Interviewer: The target is a DUF6974 domain-containing protein from Alphaproteobacteria: MLVNFTSGVFRSEKEMELYQFRWSQVRDKYLPLLREQGLVRYAGMKIWNKHGKTQMGWLFEYSDPEAYKRCQSIFKEIEADMGDLELQLTAYRGVVIEDYDWKS

The starting binder is a nanobody, numbered sequentially along its chain: QVKLQESGGGLVQPGESLTLSCAVSVRLSSLRYSGWYRQAPGKQREMVASIFRTGTLIYLDSVKGRFTVSRDNTKNTVKLQMNSLKPEDTAIYYCNATRRVGGSLQTYWGQGTQVTVSS

Co-folded model of the target and the binder:
Amino acid sequence: MLVNFTSGVFRSEKEMELYQFRWSQVRDKYLPLLREQGLVRYAGMKIWNKHGKTQMGWLFEYSDPEAYKRCQSIFKEIEADMGDLELQLTAYRGVVIEDYDWKS
Amino acid sequence: QVKLQESGGGLVQPGESLTLSCAVSVRLSSLRYSGWYRQAPGKQREMVASIFRTGTLIYLDSVKGRFTVSRDNTKNTVKLQMNSLKPEDTAIYYCNATRRVGGSLQTYWGQGTQVTVSS
């Protein structure tokens, strides 16, 4: 399993909220396409302890590295559909080496 | 409102080919993406192939190299060329189309066409 964490820093809280709103309007059409290509978990978050609350994070878990590659063309389509809001992106990708679940 | 009408389904032997067509009641350029899903008895509906307005293509892994999705802008149709058909391709095939309506996306479905590949 491969995990990607991407963060986005916005120019303002209002632009961050507009971006999240735009995503909420379209995600139900894109998330199923991603799932069919091997995205197994998605989590979006507001990052509250950095950059004055103008930062979001997105966690993506993929079944394998090939699923990550298959999803990239869909993310390009998502970016084209989301409009022209400016944000600074940083991404970290890693292969899972330890995996514990205490929710049971 | 977008209306979709599938045609081209039928009964074929393994290894044969079929072409599905989907007539779309709006210009294809107004769609964000369109394509084909299928549902076999007792299975969940799955995406088979999709084509974005930009030309980006996505396929179910098990049909890659055998199926080709395309658009005919002159006839306003979305097509699925299905080659080297196998019994596991037996399903109802649905055309779909997705377009932006206001700030959101709306998906429209056809009635479906049966494809049966005999054993």

Where do they meet?

Designer: On a helical surface of the target, where Phe21, Val26, Tyr30, Leu33 and Ile74 offer hydrophobic contacts among charged residues such as Lys29, Glu36, Glu77 and Asp81. The nanobody uses its three CDR loops and some framework. Every structure and binding outcome here is computed rather than measured.

Interviewer: Is binding worse or better with T54W+S104N?

Designer: Much worse, in the prediction. Binder Thr54 in CDR2 hydrogen-bonds to target Glu77, while Ser104 in CDR3 rests against target Gln25. The mutant has no reliable pose. Tryptophan removes a hydroxyl and adds considerable bulk, but either replacement could be responsible.

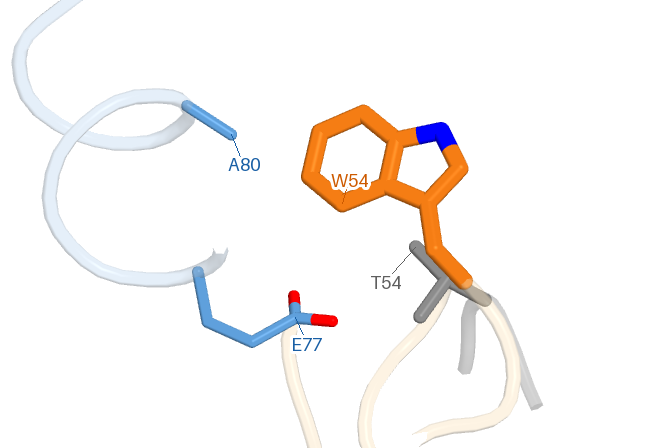
T54W beside target Glu77 and Ala80, with the old side chain gray, the new one orange and target residues blue. The close-ups each come from a single predicted structure, whose polar contacts are dashed; the text follows the consensus of the predictions, so the two can differ.

Interviewer: Does G103K strengthen or weaken the complex?

Designer: It is predicted to weaken it greatly. Binder Gly103 in CDR3 only grazes target Gln25 and Val26, yet with lysine no dependable complex emerges. Those faint contacts don't explain it, though a long, positive side chain may be unwelcome here.

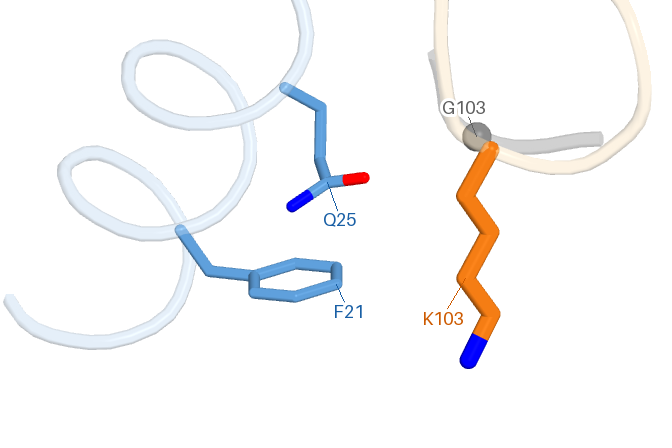
G103K with target Phe21 and Gln25.

Interviewer: With F52I+L105M, is binding tightened or loosened?

Designer: Loosened sharply, by the look of the model, which cannot place the binder with confidence. Its Phe52 in CDR2 lies against target Tyr30 and Glu77, and its Leu105 in CDR3 against target Val26, Lys29 and Tyr30. Both replacements remain hydrophobic, so shape probably matters at one or both positions.

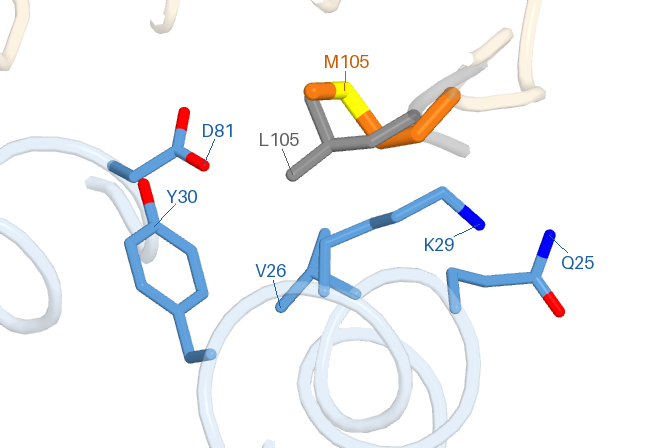
L105M overlaid on the earlier pose, with target Gln25, Val26, Lys29, Tyr30 and Asp81.

Interviewer: Would you estimate that T54S improves, impairs or maintains binding?

Designer: It likely improves predicted binding, and becomes the working design. Serine keeps the hydrogen bond to target Glu77 while giving up threonine's packing against it. I infer that the hydroxyl is the useful part and that a smaller residue fits more easily.

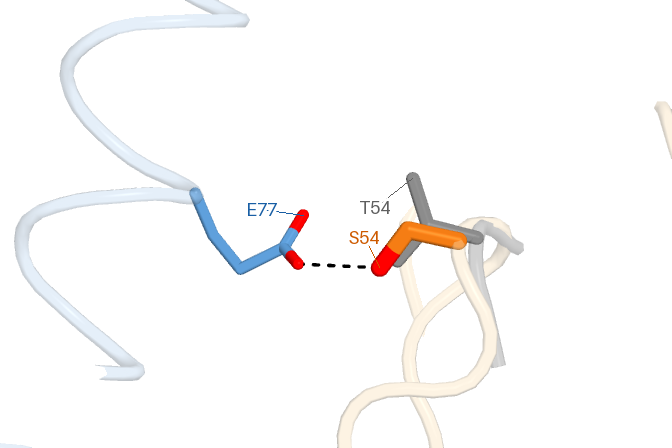
T54S beside target Glu77.

Interviewer: If G103V were built, would it beat the working design?

Designer: Probably not; they are predicted to be about even, so it isn't kept. Valine gains packing against target Phe21 and Gln25, but binder Leu105 loses a backbone hydrogen bond to target Lys29. The two effects may cancel.

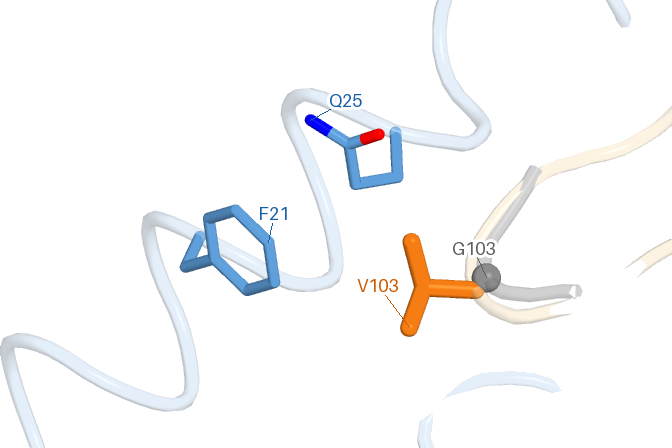
G103V with target Phe21 and Gln25.

Interviewer: Is binding worse or better with R32T+S54D+R100S?

Designer: Far worse, as modelled, with no trustworthy pose. Binder Arg32 in CDR1 forms salt bridges with target Glu77 and Asp81, and Arg100 in CDR3 forms another with Asp81. The mutant removes both positive charges and swaps Ser54's hydroxyl for a carboxylate beside Glu77. Lost attraction and added repulsion are plausible causes, though their shares are unknown.

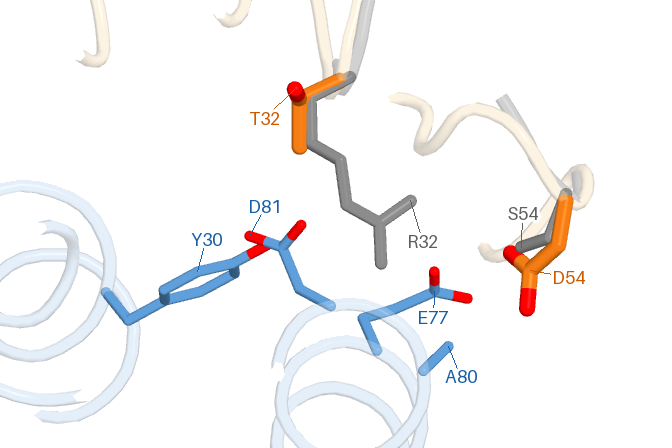
R32T and S54D overlaid on the earlier pose, with target Tyr30, Glu77, Ala80 and Asp81.

Interviewer: Does Y33D+F52H+G103D strengthen or weaken the complex?

Designer: It weakens the predicted complex severely, leaving the pose uncertain. Binder Tyr33 in CDR1 normally touches target Leu33 and hydrogen-bonds to the backbone of target Lys29. Aspartate there, histidine for Phe52 and another aspartate at 103 all put more polar groups near hydrophobic surface, which may be costly to bury.

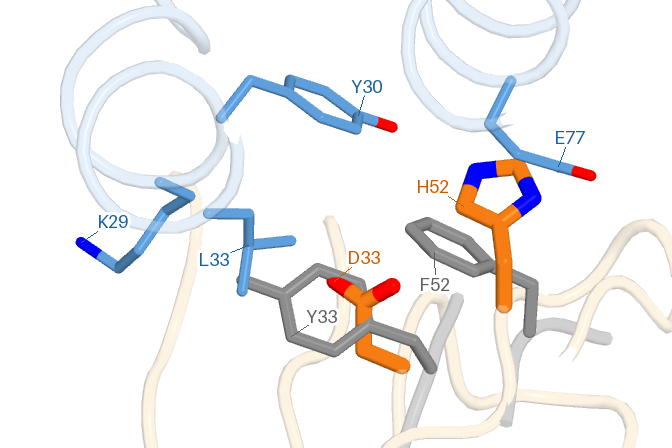
F52H and Y33D overlaid on the earlier pose, with target Lys29, Tyr30, Leu33 and Glu77.

Interviewer: With Y33Q+I58L+G103V, is binding tightened or loosened?

Designer: Tightened, going by the prediction, and all three enter the working design. Binder Gln33 trades tyrosine's contacts for a hydrogen bond and packing with target Lys29. Leu58 in CDR2 touches target Leu33 and Ile74, as isoleucine does, and Val103 reaches target Phe21, Arg22 and Gln25.

Elsewhere, binder Met47, Leu60 and Arg100 gain packing, while Arg32 and Thr107 lose some and Leu105 loses its backbone hydrogen bond. Since G103V alone is neutral, the benefit probably involves the other replacements or the combination.

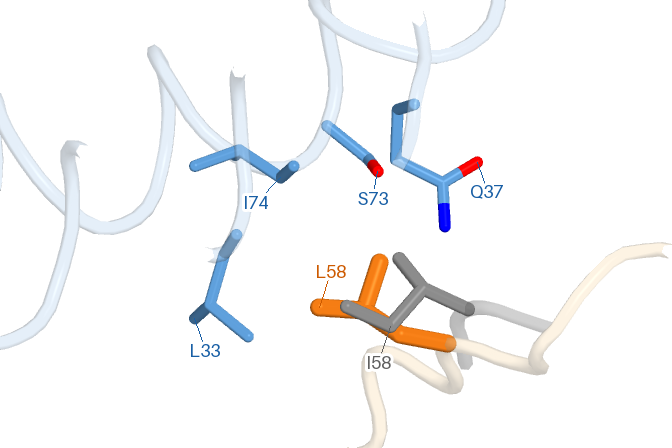
I58L with target Leu33, Gln37, Ser73 and Ile74.

Interviewer: Does L58V+Y59F+L105T improve, impair or maintain binding?

Designer: It likely impairs it badly, as the model finds no convincing pose. Two binder leucines shrink, which could leave gaps against target Leu33 and Ile74 on one side and Val26 and Tyr30 on the other. Tyr59 in CDR2 bonds to target Gln37 through its backbone, which phenylalanine shares, so it is a less obvious suspect.

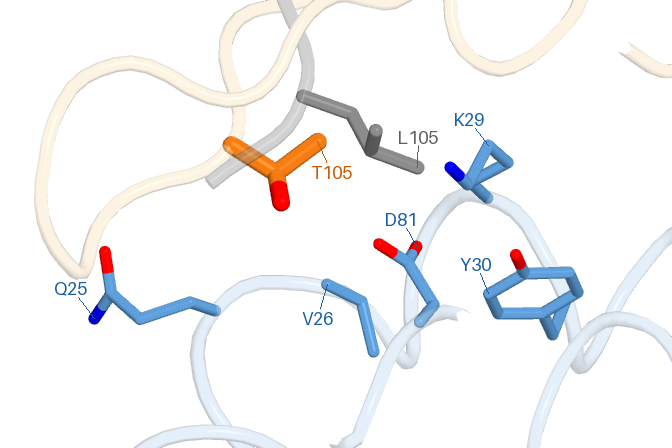
L105T with target Gln25, Val26, Lys29, Tyr30 and Asp81.

Interviewer: Would S34A+S104G, if built, outdo the working design?

Designer: Probably not; the predictions are about level, and it is set aside. Binder position 34 in CDR1 has no consistent target contact as serine or alanine. Ser104 only brushes target Gln25, and glycine brushes Gln25 and Val26, so little changes.

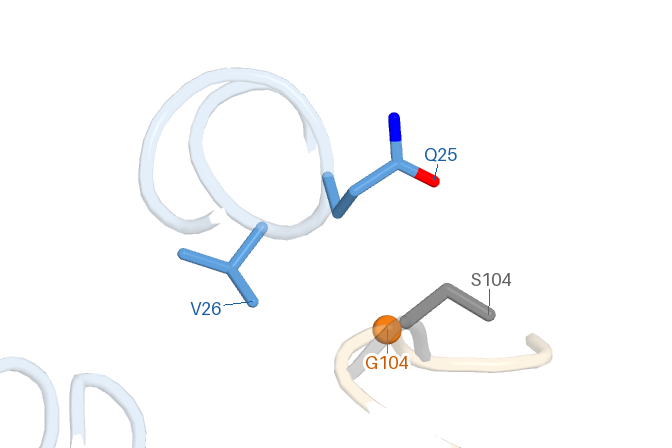
S104G with target Gln25 and Val26.

Interviewer: Is binding worse or better with S34A+L57I?

Designer: Neither; predicted binding is essentially unchanged, and the working design stays. Neither binder position 34 nor 57, in CDR2, engages the target steadily before or after. Neighbouring Leu58 loses its contact with target Leu33, at no apparent cost.

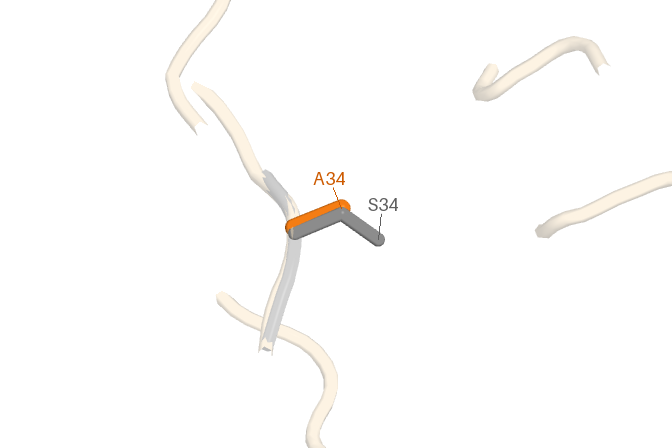
S34A, with no target residue near enough to draw.

Interviewer: Does L57I+R99E+S104G strengthen or weaken the complex?

Designer: It does neither in the model, so it isn't adopted. Binder positions 57 and 99 make no lasting target contact, and Gly104 again just skims target Gln25 and Val26. Even reversing a CDR3 charge at 99 is tolerated, presumably because it has no partner across the interface.

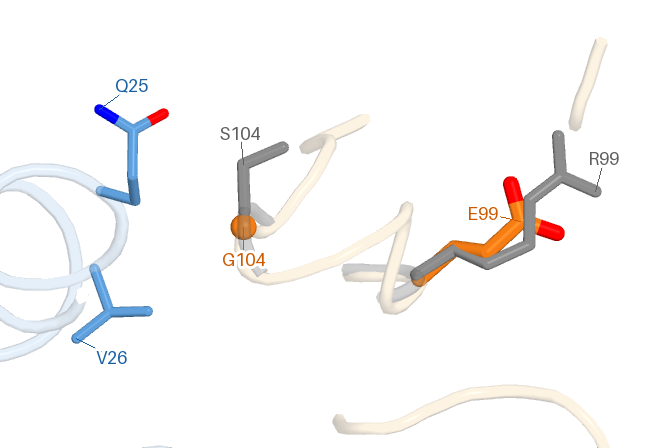
S104G and R99E with target Gln25 and Val26.

Interviewer: With L58I+L105P, is binding tightened or loosened?

Designer: Greatly loosened, it seems from the prediction, with no secure pose. Isoleucine at binder position 58 already sits against target Leu33 and Ile74 in earlier designs, so I suspect the proline more. It restricts the CDR3 backbone and lacks leucine's reach toward target Val26, Lys29 and Tyr30.

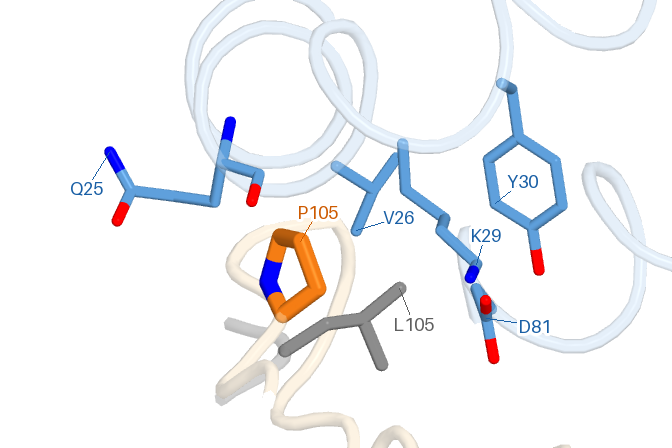
L105P overlaid on the earlier pose, with target Gln25, Val26, Lys29, Tyr30 and Asp81.

Interviewer: What is your estimate for F52Y+T98F+L105H: improved, impaired or maintained?

Designer: Likely much impaired, although this mutant does have a modelled pose. Binder Tyr52 touches target Lys29 and Glu77, losing Tyr30. Phe98 in CDR3 exchanges threonine's hydrogen bond to target Lys29 for packing against Val26, Lys29 and Asp81. His105 keeps only Val26 of leucine's three partners.

Binder Met47 also lets go of target Glu36, binder Leu58 loses target Leu33, and binder Arg100 comes near the like-charged target Arg22. Together, the larger or more polar rings seem to unsettle the whole fit.

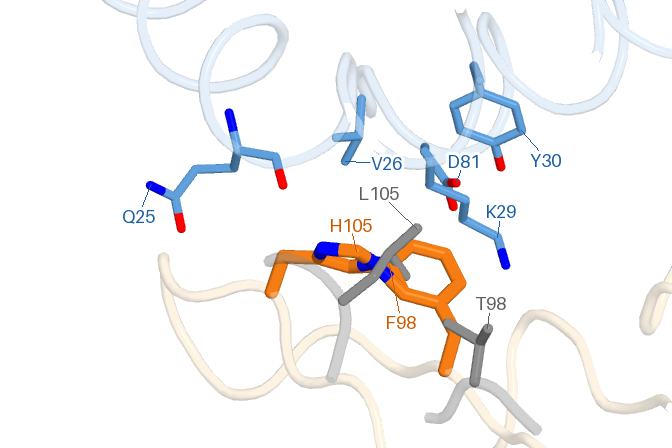
L105H and T98F with target Gln25, Val26, Lys29, Tyr30 and Asp81.

Interviewer: Assuming F52E+T98P were built, would it beat the working design?

Designer: Probably not; it is predicted to fall far short, with no credible pose. Glutamate replaces the binder's ring against target Tyr30 and puts a negative charge near target Glu77. Proline removes the Thr98 hydroxyl that could bond to target Lys29. Either might do the damage.

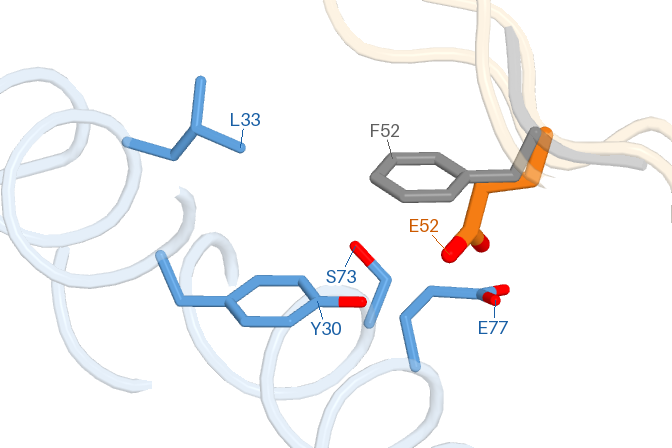
F52E overlaid on the earlier pose, with target Tyr30, Leu33, Ser73 and Glu77.

Interviewer: Is binding worse or better with R53N+T107D?

Designer: Better, as predicted, and both join the working design. Binder Thr107 in CDR3 has no steady contact at this stage, whereas aspartate forms a salt bridge with target Lys29. Position 53 in CDR2 stays out of regular contact either way. The new charge pair is the natural explanation, though no mutant separates the two replacements.

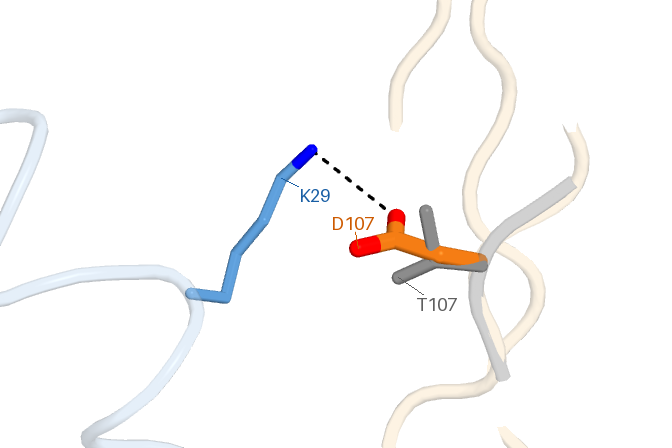
T107D beside target Lys29.

Interviewer: Does Q33L strengthen or weaken the complex?

Designer: Neither, by the prediction, so glutamine stays. Leucine still leans on target Lys29 but cannot hydrogen-bond to it. Binder Tyr37 gains a hydrogen bond to that lysine and Asp107 packs against it, which may compensate.

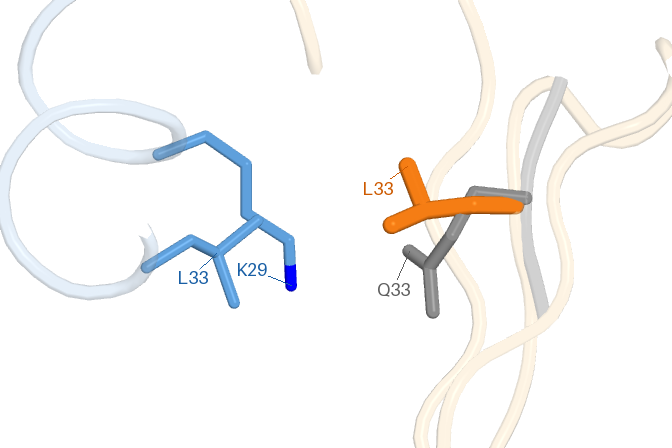
Q33L with target Lys29 and Leu33.

Interviewer: Which design comes out best overall?

Designer: The one carrying Y33Q+R53N+T54S+I58L+G103V+T107D. It has a confidently modelled interface and is predicted to bind far better than the start: QVKLQESGGGLVQPGESLTLSCAVSVRLSSLRQSGWYRQAPGKQREMVASIFNSGTLLYLDSVKGRFTVSRDNTKNTVKLQMNSLKPEDTAIYYCNATRRVGVSLQDYWGQGTQVTVSS

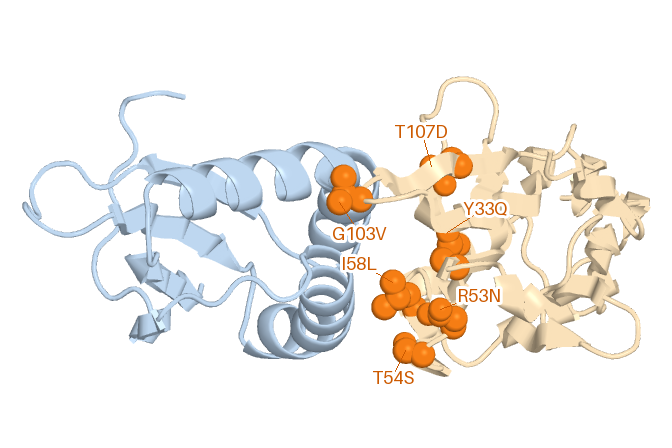
The final complex, with the target pale blue, the binder pale orange and side chains that differ from the start as orange spheres.

Interviewer: What does this target want from a binder?

Designer: The predictions favor complementing both of its charged areas. Target Glu77 and Asp81 take positive charge from binder Arg32 and Arg100, with small hydroxyl residues at 54 and 56 bonding to Glu77. Target Lys29 takes binder Asp107 and hydrogen bonds from Gln33, Asn96 and Thr98, although leucine serves about as well at 33.

They also favor keeping binder Phe52 and Leu105 against target Tyr30, and leucine at 58 against target Ile74. Every mutant altering 52 or 105 fares much worse, though always with other replacements present. At the edge, binder Met47, Leu60 and the Tyr59 backbone hold target Glu36 and Gln37.

Binder positions 34, 57, 99 and 104 tolerate some change, and 103 accepts glycine or valine. The predictions argue against lysine at 103 and, less certainly, against bulk at 54, acids facing target Glu77, proline at 98 or 105, and losing the paired arginines.